# Redesigning a nanobody against a bacterial GNAT family acetyltransferase

Target, a GNAT family acetyltransferase (possibly one domain of it): MLTRADFLSLNFVAKEDFTGSYKGMRFMLHKEVAEEEKKLKVYVWGEPFCFDATPDDQKLSELFAFSEEGLAQAIDWMNERYVLVHSREESTRD

Starting nanobody, numbered sequentially along the chain: QVQLQESGGGLVQAGGSLRLSCAASGHTSSLNIMGWFRQAPGKEREFVGAINLESGVLSYADSVKDRFTISRDNAKNTVYLEMNNLKPEDTAVYYCAASKSPDMADFTPENINYWGQGTQVTVSS

The two are predicted to dock like this:
Amino acid sequence: MLTRADFLSLNFVAKEDFTGSYKGMRFMLHKEVAEEEKKLKVYVWGEPFCFDATPDDQKLSELFAFSEEGLAQAIDWMNERYVLVHSREESTRD
Amino acid sequence: QVQLQESGGGLVQAGGSLRLSCAASGHTSSLNIMGWFRQAPGKEREFVGAINLESGVLSYADSVKDRFTISRDNAKNTVYLEMNNLKPEDTAVYYCAASKSPDMADFTPENINYWGQGTQVTVSS
């Protein structure tokens, strides 16, 4: 399962998106400004395609506080969603 | 101690591909993270991507996502960087890096324990 140790600093995410993968799940962490507040937007989806090539309805996403507490909640959320996305057969979606 | 040896750099045209290798030798059981940084002339070393050797989690900078892939050979303490659809802005010296810290947040030039000597990648337009 994913832990805080697997993730770059929030200082990195503040400057650019952070993309990664874990055992058939891909993820992206993005800083988003919502209602004049910085938020952490997290996406997860299944292999084999990159973010841009994966249809939006095949990605799960959620907003969290842009803080270590928000990141901890995001990691828990990603682990809960892992079983939903990591074994998806991408070649059958058409 | 640990030694890192890169190979695979060179000259390639835009749109081309290269595969870099980084072989670790010595006391490699102390390593938790291996990855790649790059440095273009007049710029700071920048993060490219890394693998957590225990969890297998892969991480990439935004500028190289979807074009670069990190993998490893479990038997040989070797990490690879497969670079596809190369662009002139990818031109840099590429450094293998290894850390004894288990935390990706510490995978920064200030905290990296071991560096390779670097391998030049040049992408012509």

All structures and outcomes below were predicted rather than measured, so real binding may differ.

## 1. Val57Lys and Leu58Asn

Changing the binder's CDR2 loop with Val57Lys and Leu58Asn gave a large predicted loss against the starting design, the initial reference. Val57 had rested against target Asp6, Tyr22 and Phe27, while the Leu58 backbone hydrogen-bonded to that of target Ser21. The candidate could not be placed reliably, perhaps because lysine's charge suited the partly aromatic patch poorly.

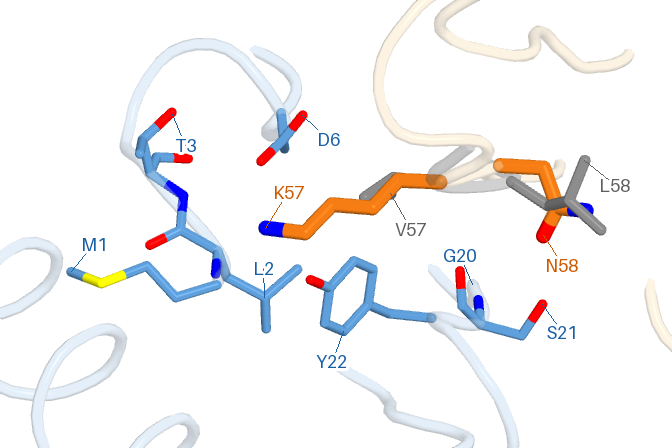
Val57Lys and Leu58Asn laid onto the reference pose, with old side chains gray, new ones orange and target residues, including Asp6, Ser21 and Tyr22, blue. The close-ups each come from a single predicted structure, whose polar contacts are dashed; the text goes by what most predictions agree on, which may be fewer bonds.

## 2. Ser55Asn, Val57Pro and Leu58Arg

Together, Ser55Asn, Val57Pro and Leu58Arg were predicted to impair binding severely. Binder Ser55 had hydrogen-bonded to target Asp6, but the new contacts were uncertain. Proline restricts the backbone and may have disturbed the neighboring pairing with target Ser21.

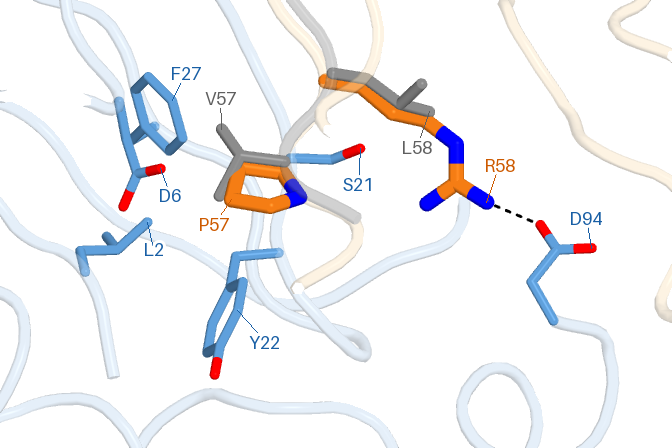
Val57Pro and Leu58Arg near target Asp6, Ser21, Tyr22 and Phe27.

## 3. Ser55His, Leu58Ile and Ala105Gly

The candidate carrying Ser55His, Leu58Ile and Ala105Gly underperformed badly in silico. His55 and Ile58 preserved their predecessors' hydrogen bonds, but binder Asn52 lost its bond to target Asp6. In CDR3, Gly105 gave up alanine's backbone bond to target Phe7 and its contact with Ser9, possibly because glycine loosened the loop.

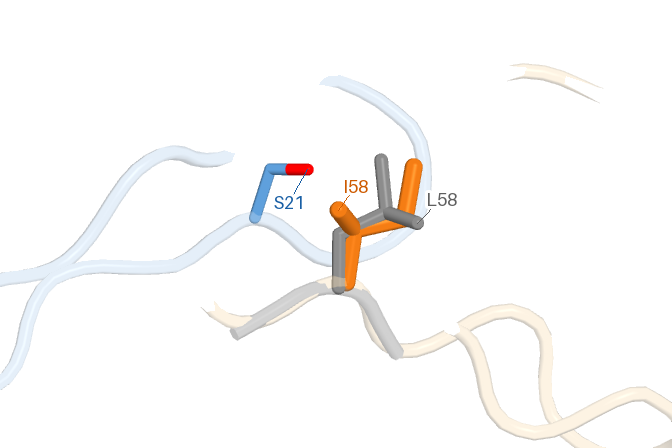
Leu58Ile beside target Ser21.

## 4. Leu58Lys and Pro102Ser

Leu58Lys with Pro102Ser was computed to be unfavorable. Lys58 kept the backbone bond to target Ser21, and CDR3 position 102 only grazed target Ala5 before and after. The contacts did not explain the loss.

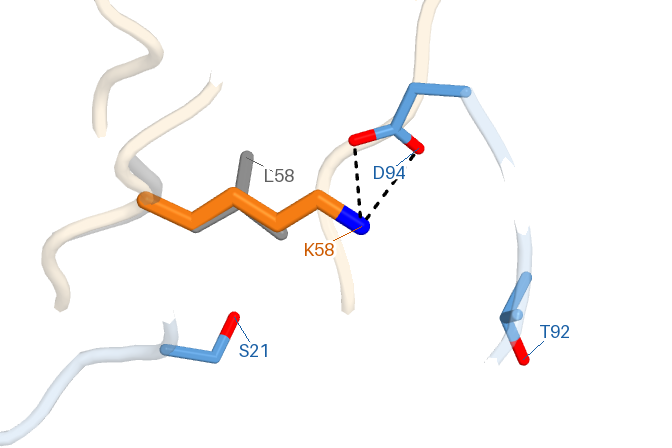
Leu58Lys with target Ser21, Thr92 and Asp94.

## 5. Asn52Ser, Met104Leu and Ala105Leu

A large predicted loss followed Asn52Ser, Met104Leu and Ala105Leu. In the reference, Met104 lay against target Asp6, Phe7 and Leu8, and its backbone and that of Ala105 paired with target Ala5 and Phe7. No dependable pose emerged. Branched leucines may have crowded this stretch, or the shorter Ser52 may have fallen short of target Asp6.

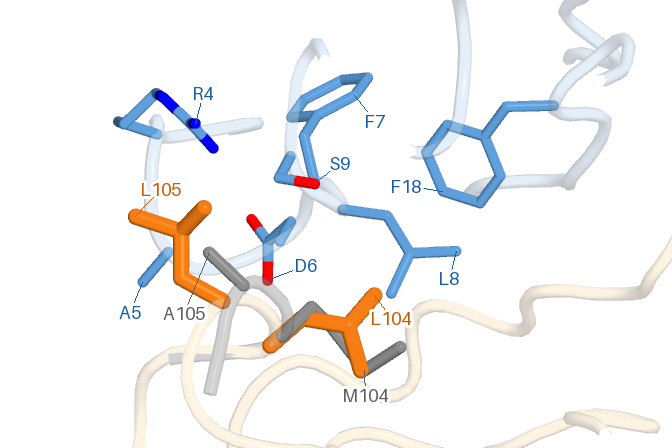
Met104Leu and Ala105Leu along target Arg4 to Ser9.

## 6. Asn52His, Ser55Tyr and Val57Gln

Asn52His, Ser55Tyr and Val57Gln were predicted to be strongly deleterious. Rings replaced the small hydrogen-bonding partners of target Asp6, and a polar amide replaced the valine beside target Tyr22 and Phe27. Either could have hurt, but the binder's placement was too uncertain to tell.

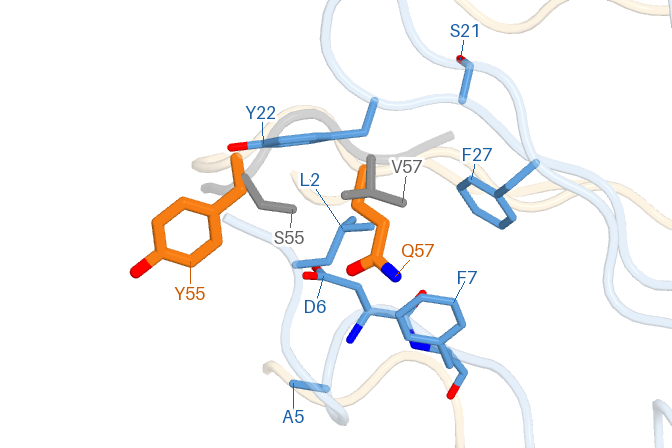
Val57Gln and Ser55Tyr laid onto the reference pose near target Asp6, Tyr22 and Phe27.

## 7. Leu58Phe and Ser59Ala

Leu58Phe with Ser59Ala gave a predicted gain, and this candidate became the reference. Phe58 kept the backbone bond to target Ser21, and Ala59, like serine, touched target Phe18. Binder framework residue Asp62 gained a backbone bond to target Asp17. A methyl group plausibly suited Phe18's ring better than a hydroxyl, though neither change was tested alone.

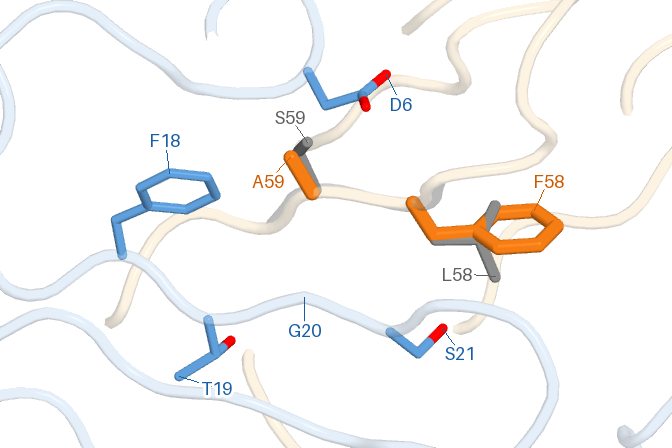
Leu58Phe and Ser59Ala beside target Phe18 to Ser21.

## 8. Ser55Thr and Ala105Tyr

Adding Ser55Thr and Ala105Tyr was computed to be highly unfavorable. Thr55 still hydrogen-bonded to target Asp6. Tyr105 kept the backbone bond to target Phe7 and reached Arg4, Ala5 and Leu8 as well as Ser9. The contacts grew, leaving the loss unexplained.

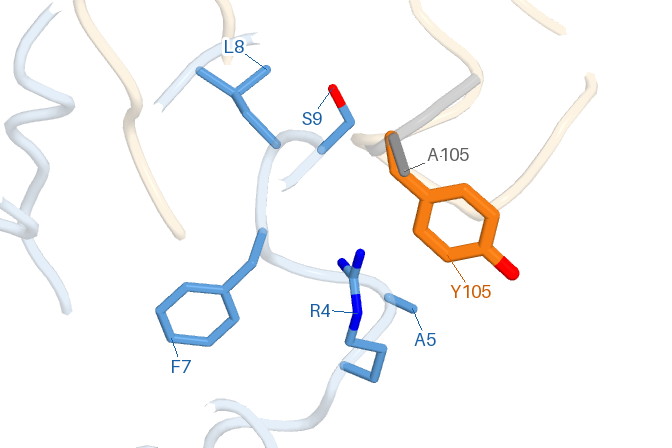
Ala105Tyr among target Arg4, Ala5, Phe7, Leu8 and Ser9.

## 9. Val57Ser and Ala59Tyr

With Val57Ser and Ala59Tyr, the binder greatly underperformed in silico and had no trustworthy pose. Val57 had nestled against target Leu2, Asp6, Tyr22 and Phe27. Serine offered less nonpolar surface there, while tyrosine may have been too large for the space beside target Phe18.

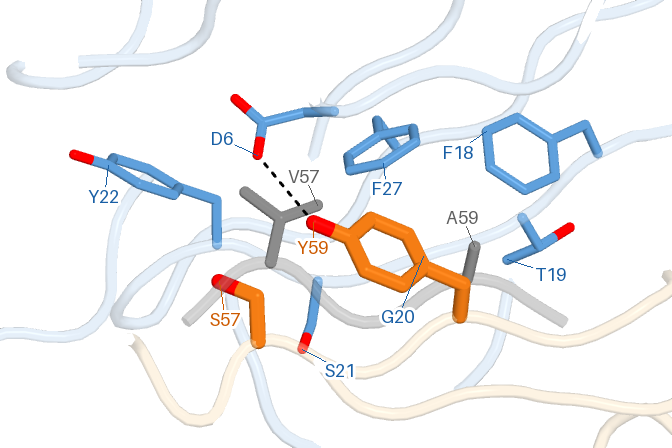
Ala59Tyr and Val57Ser near target Phe18, Tyr22 and Phe27.

## 10. Ser55Asp, Phe58Tyr and Pro102Leu

Ser55Asp, Phe58Tyr and Pro102Leu were predicted to impair binding sharply. Asp55 replaced a hydrogen bond to target Asp6 with a nearby negative charge, making repulsion a likely contributor. Tyr58 retained the backbone bond to target Ser21, and Leu102, like proline, only brushed target Ala5.

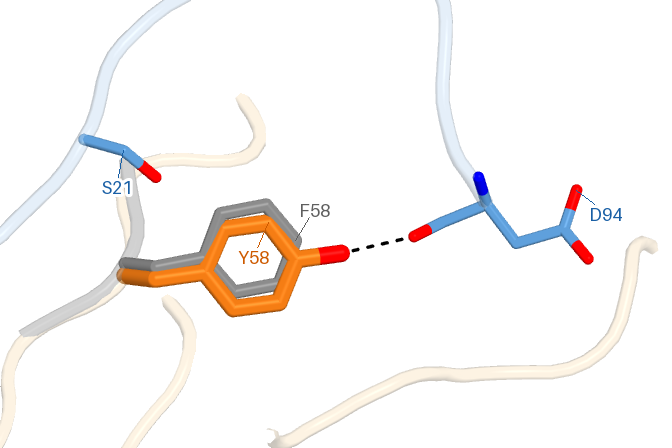
Phe58Tyr with target Ser21 and Asp94.

## 11. Asn52Arg, Ser55Gln and Ala59Leu

Asn52Arg, Ser55Gln and Ala59Leu were predicted to improve binding, and all three entered the reference. Arg52 turned the hydrogen bond with target Asp6 into a salt bridge and, along with binder Met104, gained contact with target Ala5. Leu59 reached beyond target Phe18 to Phe7, Leu8 and Phe27, a hydrophobic pocket.

Charge pairing and fuller packing probably outweighed the costs: Gln55 lost serine's bond to target Asp6, and binder Val57 lost contact with target Phe27.

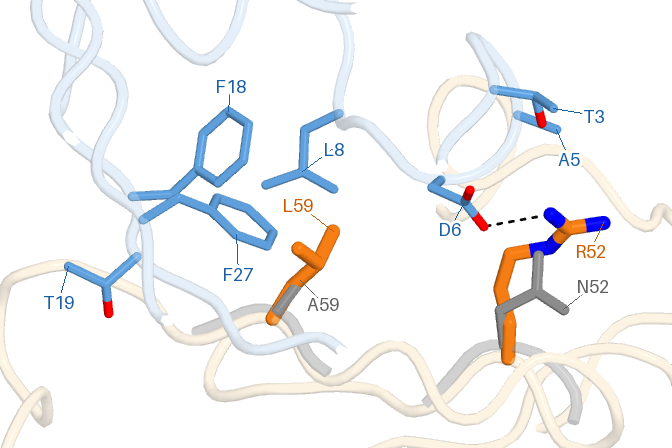
Ala59Leu and Asn52Arg with target Ala5, Asp6, Leu8, Phe18 and Phe27.

## 12. Leu59Ser and Asp103Gly

A predicted loss came from Leu59Ser with Asp103Gly. Ser59 largely vacated the pocket, and both Gly103 and Met104 in CDR3 lost packing against target Ala5. Binder Val57 regained target Phe27, apparently too little to compensate.

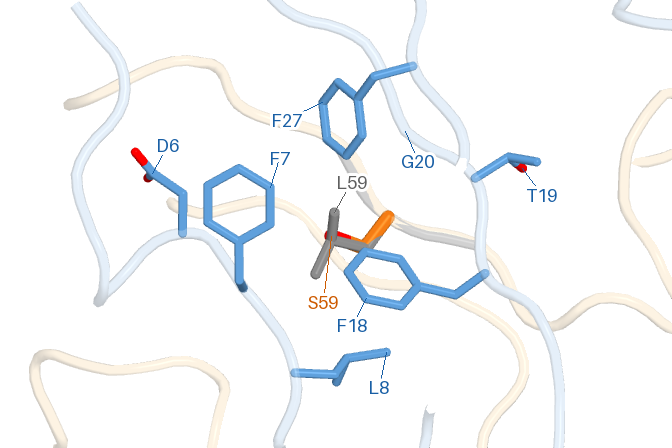
Leu59Ser amid target Phe7, Leu8, Phe18 and Phe27.

## 13. Phe58Arg and Leu59Ala

The pairing of Phe58Arg and Leu59Ala underperformed in silico. Arg58 kept its backbone bond and traded phenylalanine's contact with target Thr92 for a salt bridge to target Asp94. Ala59 still touched target Leu8 and Phe18 but missed Phe7 and Phe27. The new charge pair seemingly could not repay the lost packing.

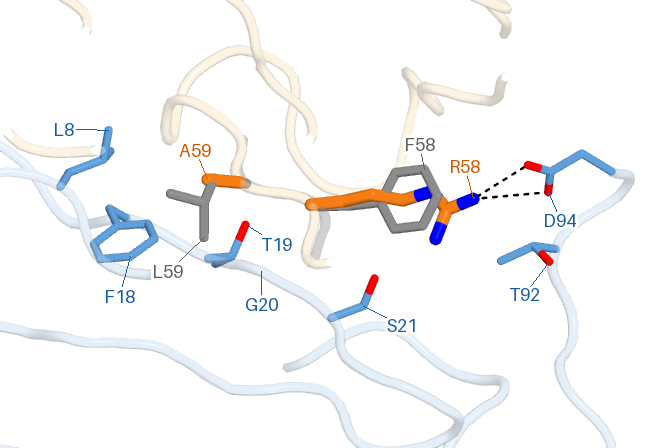
Leu59Ala and Phe58Arg with target Leu8, Phe18, Thr92 and Asp94.

## 14. Gly56Trp, Phe58Leu and Leu59Phe

Gly56Trp, Phe58Leu and Leu59Phe were computed to be very unfavorable. Trp56, like glycine, only skimmed the target, and Leu58 lost target Thr92. Phe59 kept the pocket contacts and added target Leu29, but binder Phe47 shifted from target Phe12 to Phe18, and CDR3 lost packing against target Ala5 and Ser9. The added bulk may have unsettled its surroundings.

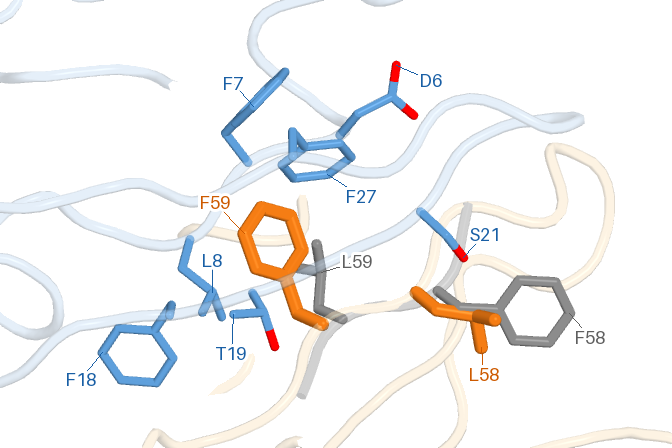
Leu59Phe and Phe58Leu near target Phe7, Leu8, Phe18, Ser21 and Phe27.

## 15. Gln55Tyr, Leu59Gln and Ala105Leu

Combining Gln55Tyr, Leu59Gln and Ala105Leu produced a large predicted loss and left the pose unresolved. Gln55 had made little contact, so likelier causes were a polar amide in leucine's hydrophobic pocket and extra bulk where Ala105 had met target Phe7 and Ser9.

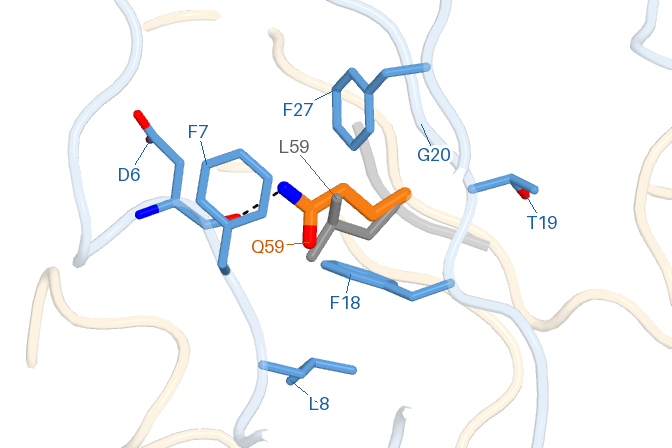
Leu59Gln with target Phe7, Leu8, Phe18 and Phe27.

## 16. Phe58Trp and Leu59Ile

Phe58Trp plus Leu59Ile was predicted to be deleterious. Trp58 held the backbone bond but lost target Thr92, while Ile59 kept target Leu8, Phe18 and Phe27 but lost Phe7. Isoleucine branches closer to the backbone than leucine, so shape may have mattered as well as hydrophobicity.

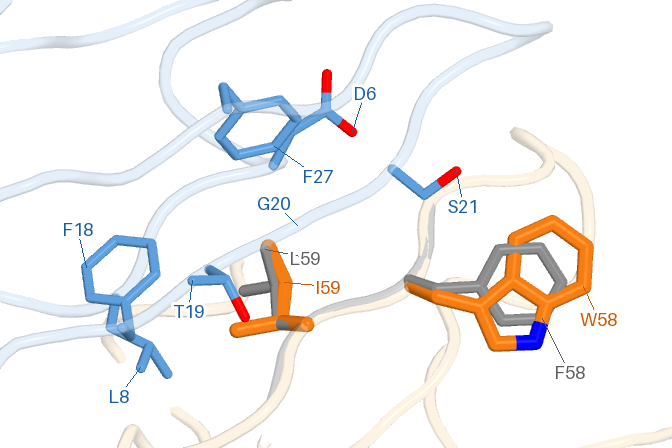
Leu59Ile and Phe58Trp beside target Leu8, Phe18, Ser21 and Phe27.

## 17. Gly56Pro, Val57Met and Phe58Tyr

The changes Gly56Pro, Val57Met and Phe58Tyr brought a steep predicted loss. Pro56 made no lasting contact, Met57 gained target Leu2 and Phe27 but lost Tyr22, and Tyr58 lost target Thr92. Binder Arg52 swapped packing against target Ala5 for a hydrogen bond, while binder Leu59 and Lys65 lost target Phe7 and Thr19, respectively. Such scattered effects suggested a shift in how CDR2 sat.

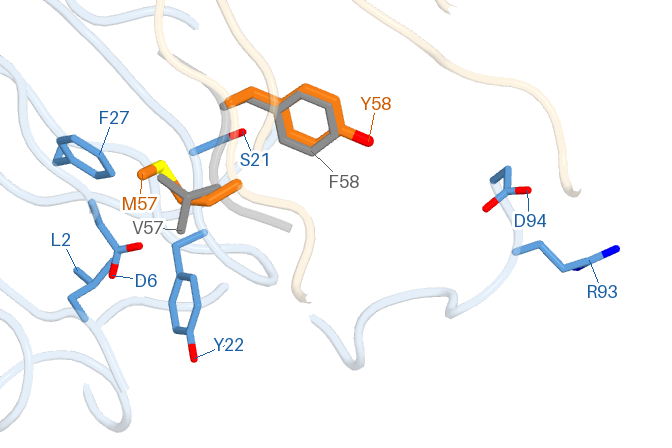
Val57Met and Phe58Tyr near target Leu2, Asp6, Ser21, Tyr22 and Phe27.

## What this target wants from a binder

Candidate 11 was the best overall and far outperformed the starting design in silico. It carried Asn52Arg, Ser55Gln, Leu58Phe and Ser59Leu, all in CDR2.

Final sequence: QVQLQESGGGLVQAGGSLRLSCAASGHTSSLNIMGWFRQAPGKEREFVGAIRLEQGVFLYADSVKDRFTISRDNAKNTVYLEMNNLKPEDTAVYYCAASKSPDMADFTPENINYWGQGTQVTVSS

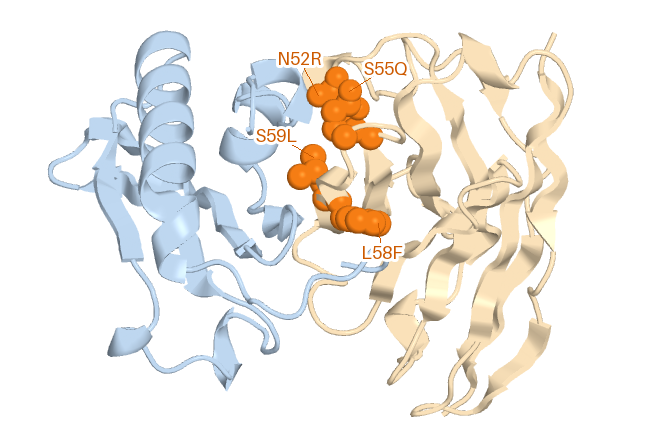
The final complex, with the target pale blue, the binder pale orange and side chains that differ from the start as orange spheres.

Because changes always came in groups, preferences at single positions remain inferences. The predictions favored arginine at binder position 52 to pair with target Asp6, and leucine at 59 to fill the pocket of target Phe7, Leu8, Phe18 and Phe27. Position 58 bonded to target Ser21 through its backbone with many side chains, although the favored phenylalanine also reached target Thr92.

They also favored keeping the binder's small hydrophobic Val57, and Met104 and compact Ala105 for backbone pairing with target Ala5 and Phe7. The unchanged framework contributed too, with Phe47 against target Leu8 and Phe12 and the Tyr60 backbone bonded to target Thr19.

The predictions disfavored candidates with a negative charge at 55, tryptophan or proline at 56, a polar residue at 57, or any tested replacement for Ala105 or Leu59. Extra contacts alone did not ensure a predicted gain: the best design matched charge and pocket shape while preserving the backbone hydrogen bonds.